# Nanobody design review: a clostridial HPr family phosphocarrier protein

Target, an HPr family phosphocarrier protein from Clostridia: MVKREVIFRCPEDMQMKAVAMLIQKASSFRSNIWLQSGERRANGKSLLGVMSLGIQDQAELEVTAEGPDEDDALETVVAYLESSELS

Starting nanobody, numbered sequentially along the chain: QVQLQESGGGLVQAGGSLRLSCAASGSTDNIAAMGWYRQAPGKEREFVAGINRGGIILYADSVKGRFTISRDNAKNTVYLQMNSLKPEDTAVYYCAVVVWEESSKKGNTLEEKEYWGQGTQVTVSS

Backbone model:
Amino acid sequence: MVKREVIFRCPEDMQMKAVAMLIQKASSFRSNIWLQSGERRANGKSLLGVMSLGIQDQAELEVTAEGPDEDDALETVVAYLESSELS
Amino acid sequence: QVQLQESGGGLVQAGGSLRLSCAASGSTDNIAAMGWYRQAPGKEREFVAGINRGGIILYADSVKGRFTISRDNAKNTVYLQMNSLKPEDTAVYYCAVVVWEESSKKGNTLEEKEYWGQGTQVTVSS
Repeated sequence: MVKREVIFRCPEDMQMKAVAMLIQKASSFRSNIWLQSGERRANGKSLLGVMSLGIQDQAELEVTAEGPDEDDALETVVAYLESSELS
Repeated sequence: QVQLQESGGGLVQAGGSLRLSCAASGSTDNIAAMGWYRQAPGKEREFVAGINRGGIILYADSVKGRFTISRDNAKNTVYLQMNSLKPEDTAVYYCAVVVWEESSKKGNTLEEKEYWGQGTQVTVSS
């Protein structure tokens, strides 16, 4: 199990597009992935779960990955959350 | 605990419309998001539409412009208006809700808990 704190970087009007892309990337891994914002922890592969966090630009998040590909999963999710690039 | 009651599915011709409803009951005070998923035969369950407590909405690209999600907060009910239906929309549609529940262990961490309806069949004939 690996964890990292990140600052979410995203243009304000793009939060839901960023969430959709995050779910797509997280779902490609076998590991379990969680996102925590404050006291709330959501399944990083659940679109409704991550939507319910209501994360915005500059939100402080903790990413947790646990499983056979946990290191790659963590690096990919963290890199995405810290990126300002959206497709 | 949350119980979900879905309704509104059925058989419709291509180009037609259906409206799905999902009423949540029980411990509904902590509902953080509500939405719809679907699963066609031989495919994985896929997200269709969701709405969070703040009213922010997201649609899957395949339904954008044709489907509309809405919510009645007083009734804890979410709706999916499906217009311009296509044969590829044929699937079992599942209502889902997310609630925050206290973690079983240390700290003030709230964990996501997902509740699912039993599904309603939507069949679009050509």

All structures and effects on binding described here were computed rather than measured.

## 1. Positions 33 and 100

The nanobody received valine in place of Ala33 in CDR1 and glutamine in place of Trp100 in CDR3. Predicted affinity decreased. Tryptophan had lain against the target's Arg40, Arg41, Ser52 and Leu53, whereas the smaller, polar glutamine kept only Arg40. Valine extended its packing from target Ser52 to Leu48 and Met51, but binder Asn52 lost its hydrogen bond to the Met51 backbone.

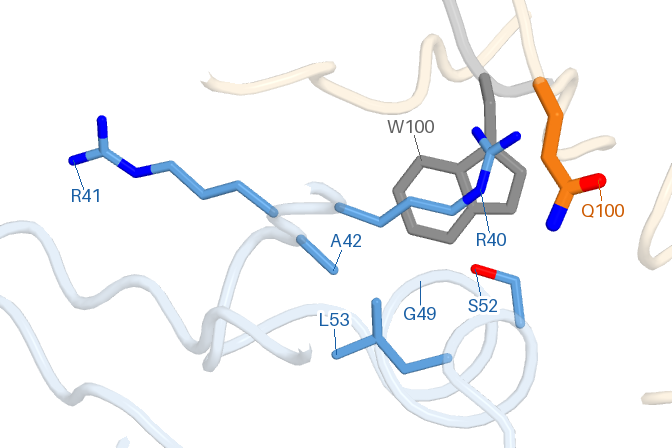
Glutamine (orange) in place of Trp100 (gray), with target residues including Arg40, Arg41, Ser52 and Leu53 in blue. Here and below, any dashes link polar atoms that lie close in one sampled model; the discussion ignores those that don't recur across predictions.

## 2. Positions 51 and 100

Alanine in place of Ile51 in CDR2, with glutamine again in place of Trp100, left predicted affinity about the same, and the baseline stood. Position 51 only grazed the target either way. Glutamine again retained just target Arg40, while binder Thr109 and Glu112 gained hydrogen bonds to target Gln36 and Ser52. Those bonds also appeared in step 1, so they do not explain the different outcome.

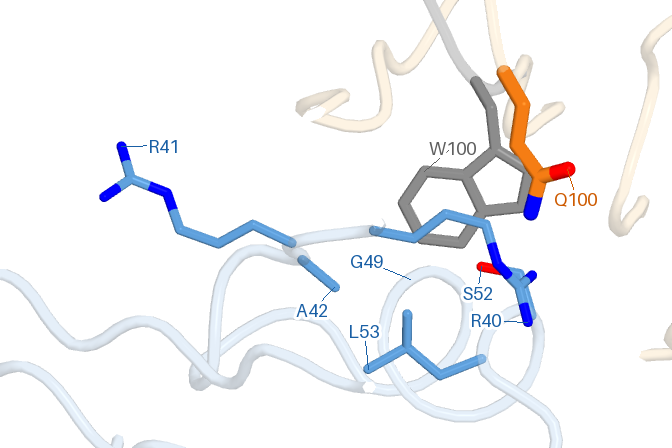
Glutamine in place of Trp100, shown with target Arg40, Arg41, Ser52 and Leu53.

## 3. Positions 50 and 110

Alanine in place of Gly50 in CDR2 and asparagine in place of Leu110 in CDR3 were predicted to destabilize the complex. Alanine added packing against target Met51. Asparagine preserved the backbone hydrogen bonds to target Glu39 and Arg41 but gave up leucine's contact with Arg40, whose long aliphatic stem may suit a nonpolar neighbor.

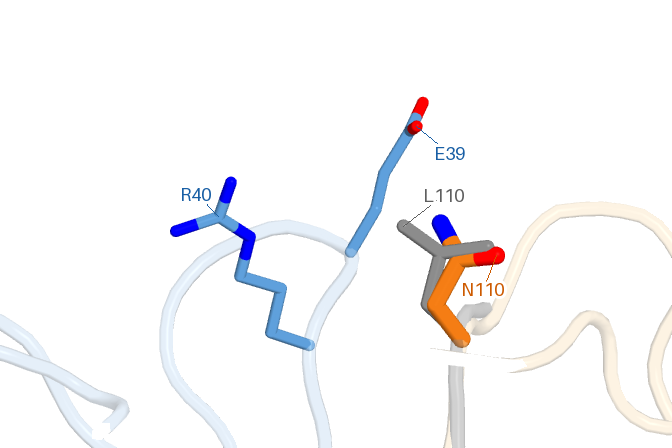
Asparagine in place of Leu110, beside target Glu39 and Arg40.

## 4. Positions 32 and 112

With isoleucine in place of Ala32 in CDR1 and leucine in place of Glu112 in CDR3, predicted affinity was lower. Isoleucine met target Ser52 as alanine had. Leucine kept the backbone pairing with target Arg41 but lost glutamate's packing against Ala42 and Asn43 and its hydrogen bond to the Asn43 backbone. Binder Trp100 also lost much of its packing, suggesting a wider disturbance of CDR3.

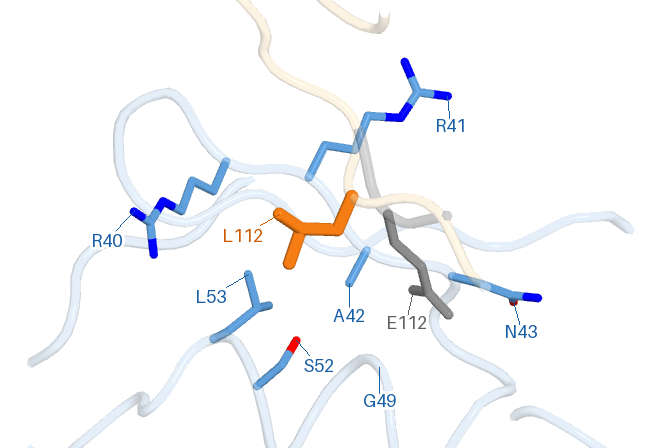
Leucine in place of Glu112, with target residues including Arg41, Ala42 and Asn43.

## 5. Positions 50 and 58

Aspartate in place of Gly50 and alanine in place of Leu58, both in CDR2, produced a large predicted loss. The variant could not be placed reliably on the target, so its contacts were unknown. In the baseline, Leu58 had rested against target Met16, Leu47 and Met51, with Gly50 near Leu48 and Met51. Shortening the leucine or putting a charge beside this hydrophobic patch could each have been costly.

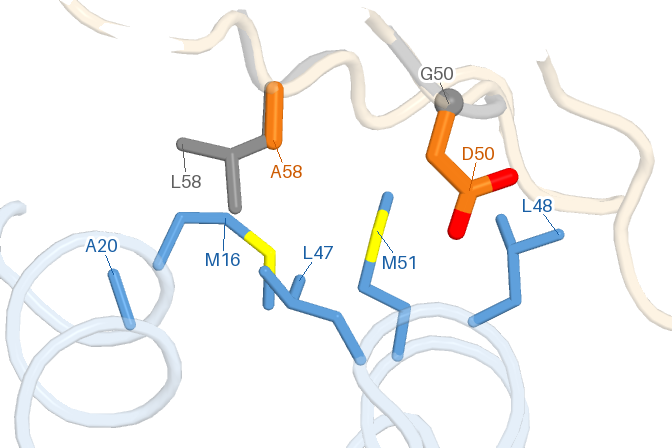
Aspartate in place of Gly50 and alanine in place of Leu58, overlaid on the baseline pose near target Met16, Leu47, Leu48 and Met51.

## 6. Positions 33 and 56

Predicted affinity decreased with leucine in place of Ala33 and, in CDR2, valine in place of Ile56. Valine still reached target Met16, and leucine added Met51 to the contact with Ser52. However, binder Glu112 lost its backbone bond to target Arg41, and Trp100 lost its packing against the same residue. Together with step 1, this hinted that bulk at position 33 unsettled the fit elsewhere.

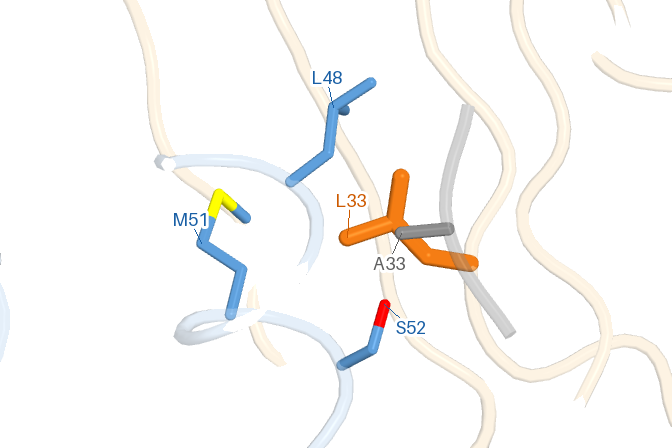
Leucine in place of Ala33, with target Leu48, Met51 and Ser52.

## 7. Positions 35 and 108

Arginine in place of Gly35 in CDR1 and histidine in place of Asn108 in CDR3 were predicted to destabilize the complex severely. No trustworthy binding geometry emerged. Gly35 had sat close to target Leu48, where a long, charged side chain probably fitted poorly. Asn108 had only brushed target Glu39, though its replacement could not be ruled out as a cause.

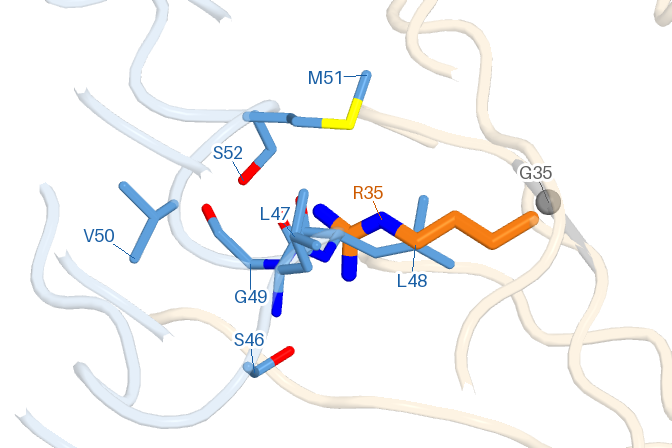
Arginine in place of Gly35, overlaid on the baseline pose beside target Ser46 through Ser52.

## 8. Positions 51 and 109

Tryptophan in place of Ile51 and tyrosine in place of Thr109 in CDR3 gave a predicted loss. Tryptophan remained marginal to the interface. Tyrosine, unlike threonine, packed against target Glu39 and Arg41 and hydrogen-bonded to the latter. Binder Glu111, however, lost its salt bridge to Arg41, and that charge pairing may have been worth more than the new contacts.

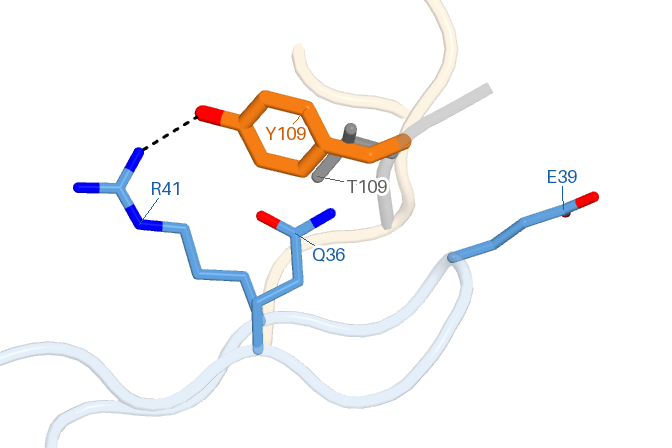
Tyrosine in place of Thr109, with target Gln36, Glu39 and Arg41.

## 9. Positions 96 and 110

Two CDR3 mutations, leucine in place of Ala96 and methionine in place of Leu110, lowered predicted affinity. Methionine reproduced the contacts of Leu110, including packing against target Arg40. Leu96 reached target Leu48, but the binder's framework Tyr37 lost hold of it, so the added bulk seemed merely to displace an existing partner.

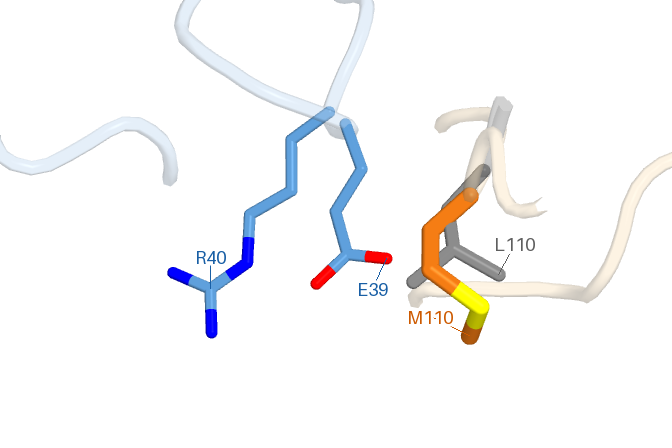
Methionine in place of Leu110, beside target Glu39 and Arg40.

## 10. Positions 57 and 110

This step paired histidine in place of Ile57 in CDR2 with asparagine in place of Leu110, and predicted affinity was lower. Position 57 stayed at the fringe, near target Met16. As in step 3, asparagine kept the backbone bonds and dropped the packing against target Arg40. The repetition implicated Asn110, although it was never tested alone.

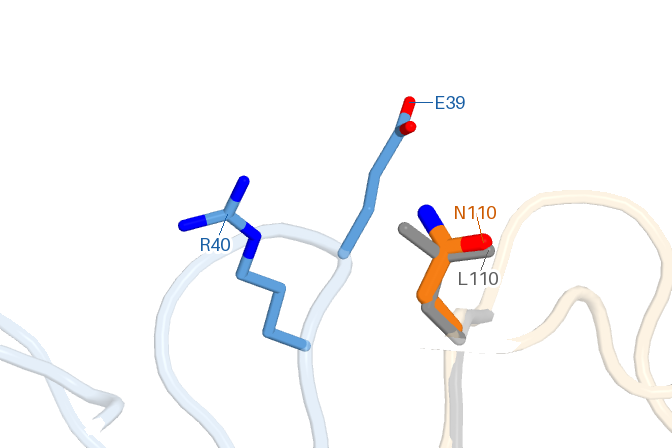
Asparagine in place of Leu110, with target Glu39 and Arg40.

## 11. Positions 58 and 110

Isoleucine in place of Leu58 and phenylalanine in place of Leu110 made little difference to predicted affinity and were not adopted. Isoleucine held target Met16, Leu47 and Met51 and added Val19. Phenylalanine preserved both the backbone bonds and the packing against target Arg40. Both sites apparently tolerated a different hydrophobic shape.

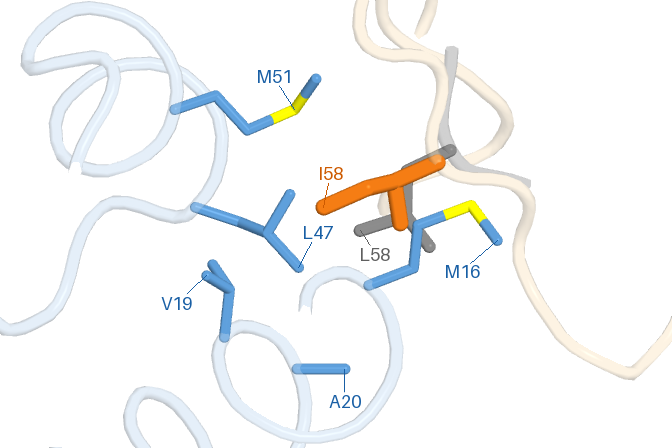
Isoleucine in place of Leu58, among target Met16, Val19, Ala20, Leu47 and Met51.

## 12. Positions 32 and 57

With glycine in place of Ala32 and threonine in place of Ile57, predicted affinity increased, and the pair entered the baseline. Glycine gave up most of alanine's contact with target Ser52, but neighboring Ala33 gained a backbone hydrogen bond to that serine and packing against Met51. Removing the methyl group may have let CDR1 settle closer to the target helix. Position 57 remained peripheral, and binder Asn52 lost its bond to the target's Met51 backbone.

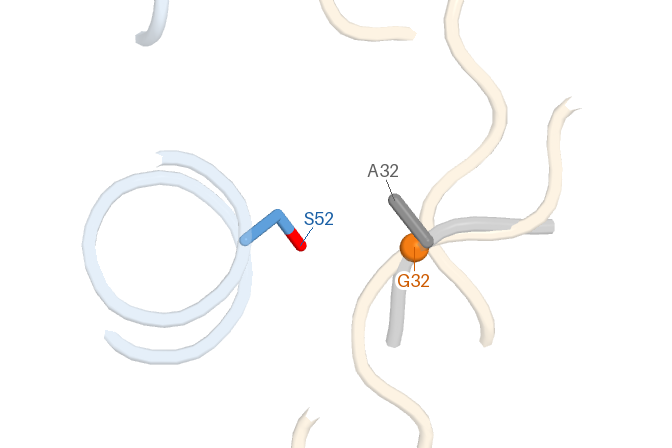
Glycine in place of Ala32, next to target Ser52.

## 13. Positions 56 and 106

Glycine in place of Ile56 and arginine in place of Lys106 in CDR3 were predicted to stabilize the complex, and both were carried forward. Glycine largely relinquished the contact with target Met16. Lysine had made no persistent contact, whereas arginine packed against target Arg41. Arginines can stack despite their like charges, but the contacts did not establish which mutation helped.

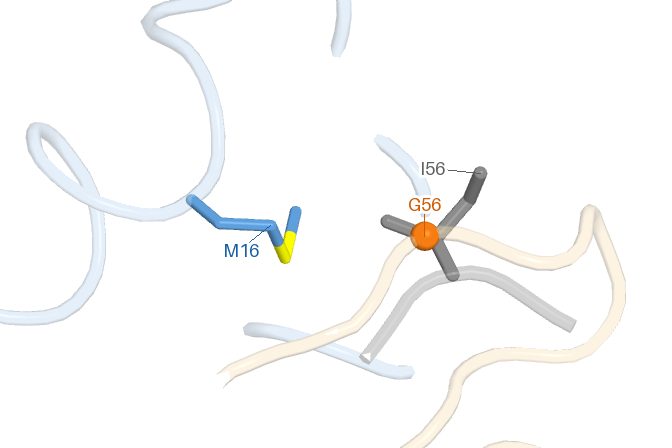
Glycine in place of Ile56, near target Met16.

## 14. Positions 100 and 112

Predicted affinity decreased sharply with isoleucine in place of Trp100 and glycine in place of Glu112. Tryptophan had spanned target Arg40, Arg41, Ala42, Ser52 and Leu53, while isoleucine reached only Arg40. Glycine kept the backbone bond to target Arg41 but lost glutamate's packing and its hydrogen bonds to Asn43 and Ser46. Binder Ala33 also lost the contacts gained in step 12, so the damage seemed to extend beyond CDR3.

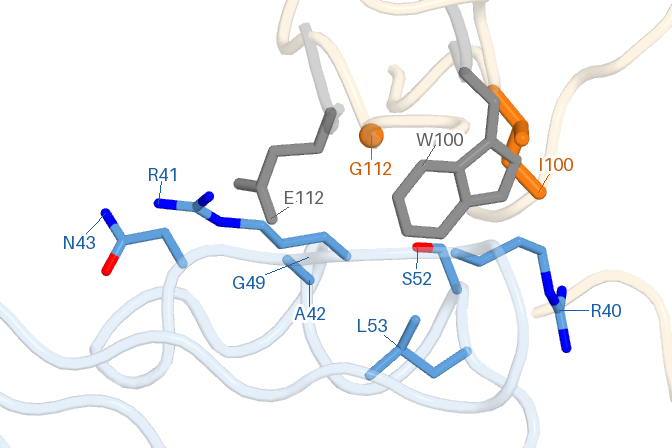
Isoleucine in place of Trp100 and glycine in place of Glu112, with target residues including Arg40 through Asn43, Ser52 and Leu53.

## 15. Positions 51 and 58

Valine in place of Ile51 and methionine in place of Leu58 left predicted affinity essentially unchanged, so the baseline was retained. Valine, like isoleucine, scarcely met target Met51. Methionine covered target Met16, Ala20, Leu47 and Met51 as leucine had, and added Val19. As in step 11, reaching Val19 came with no evident benefit.

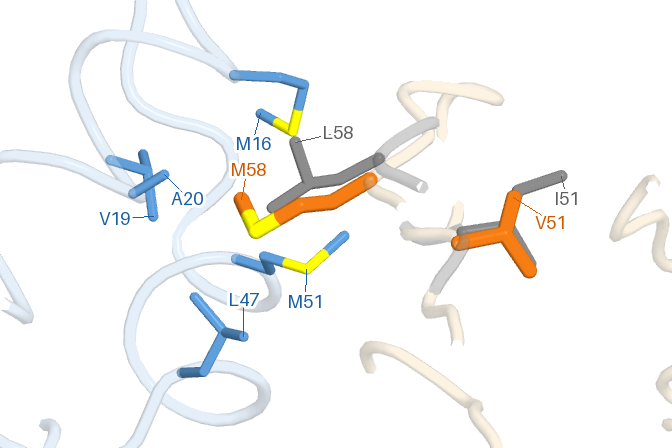
Valine in place of Ile51 and methionine in place of Leu58, with target Met16, Val19, Ala20, Leu47 and Met51.

## 16. Positions 108 and 109

Isoleucine in place of Asn108 and histidine in place of Thr109 brought no clear predicted gain or loss and were not kept. Isoleucine took over threonine's packing against target Arg41, while histidine lay against Glu39 and paired with its backbone. Binder Gly107 gained a backbone bond to target Gln36, but Lys105 came near the like-charged Arg41, possibly offsetting the additions.

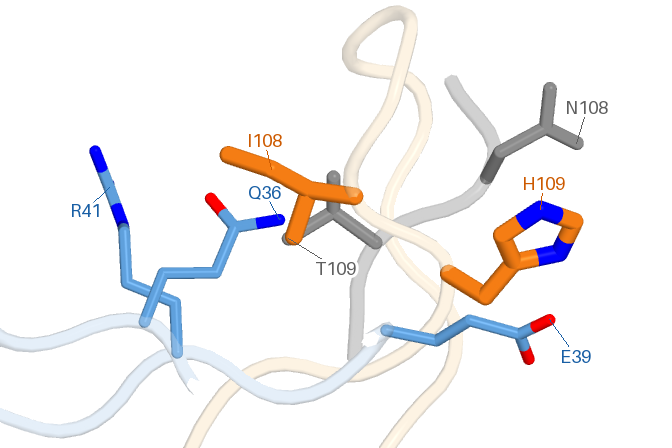
Isoleucine in place of Asn108 and histidine in place of Thr109, with target Gln36, Glu39 and Arg41.

## 17. Positions 32 and 108

A large predicted loss followed from threonine in place of Gly32 and alanine in place of Asn108. Neither position made substantial contact before or after. Binder Ala33, however, lost its backbone bond to target Ser52 and its packing against Met51. This reversal of step 12 supported the inference that a side chain at position 32 kept CDR1 from seating closely.

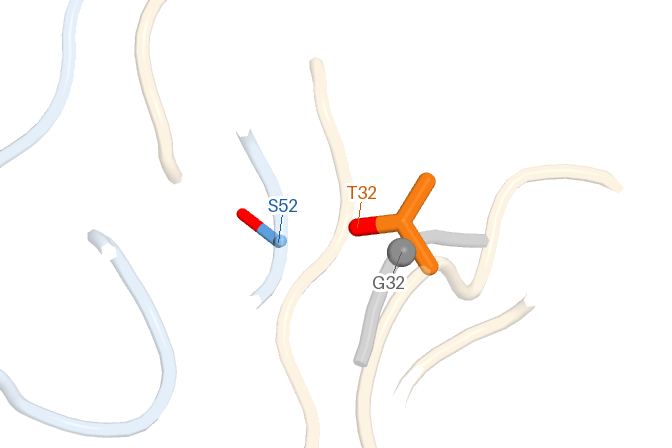
Threonine in place of Gly32, next to target Ser52.

## 18. Positions 35 and 100

With serine in place of Gly35 and tyrosine in place of Trp100, predicted affinity was much lower. Tyrosine retained target Arg40, Ser52 and Leu53 and hydrogen-bonded to the Gly49 backbone, but lost Arg41 and Ala42. Serine hardly contacted target Leu48, yet binder Tyr37 lost its packing there. Since losing tryptophan was tolerated in step 2, crowding at position 35 may have contributed.

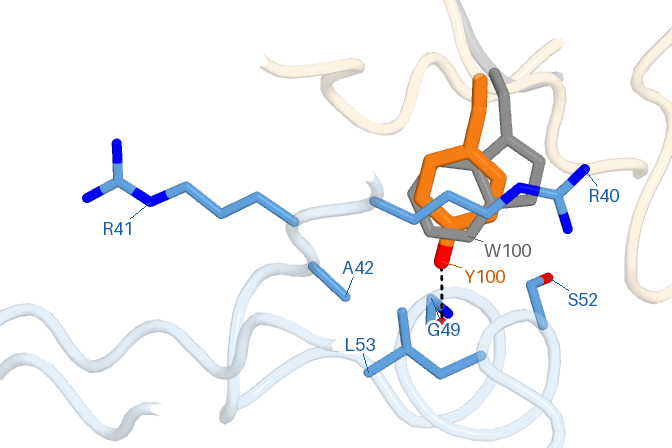
Tyrosine in place of Trp100, with target Arg40, Arg41, Ala42, Gly49, Ser52 and Leu53.

## The resulting design and what the target favors

The best design was the baseline from step 13, carrying Gly32, Gly56, Thr57 and Arg106. Its predicted affinity was far higher than that of the starting nanobody, and its interface was modelled with confidence.

Final sequence: QVQLQESGGGLVQAGGSLRLSCAASGSTDNIGAMGWYRQAPGKEREFVAGINRGGGTLYADSVKGRFTISRDNAKNTVYLQMNSLKPEDTAVYYCAVVVWEESSKRGNTLEEKEYWGQGTQVTVSS

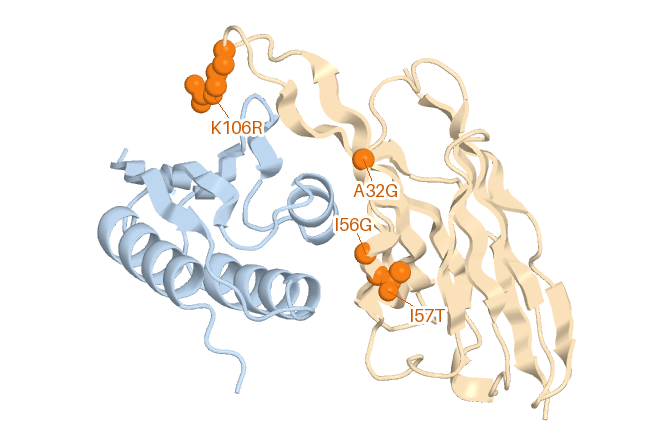
The final complex, with the target in pale blue, the nanobody in pale orange and side chains that differ from the start as orange spheres.

Every step changed a pair of residues, so preferences at single positions remain inferences. On the target's helical face, the predictions favor hydrophobic cover: binder Tyr37 and Val98 against Leu48, Phe47 against Leu47, and leucine, isoleucine or methionine at position 58 against Met16, Leu47 and Met51. They also favor small residues nearby, namely Gly32, Ala33, Gly35, Gly50 and Ala96, with the Ala33 backbone bonded to target Ser52.

Along the target's strand, the predictions favor backbone pairing from binder positions 110 and 112 to Glu39 and Arg41, with leucine or phenylalanine at 110 against Arg40. The preferred side chains also include Glu111 for the salt bridge to target Arg41 and Glu112 for hydrogen bonds to Asn43 and Ser46. Tryptophan remains the best-supported choice at 100, bridging strand and helix, while Arg106 and Gly56 are supported only as a pair.

The predictions argue against charge near target Leu48 and Met51, added bulk in CDR1, asparagine at 110, and new contacts that come at the expense of established ones.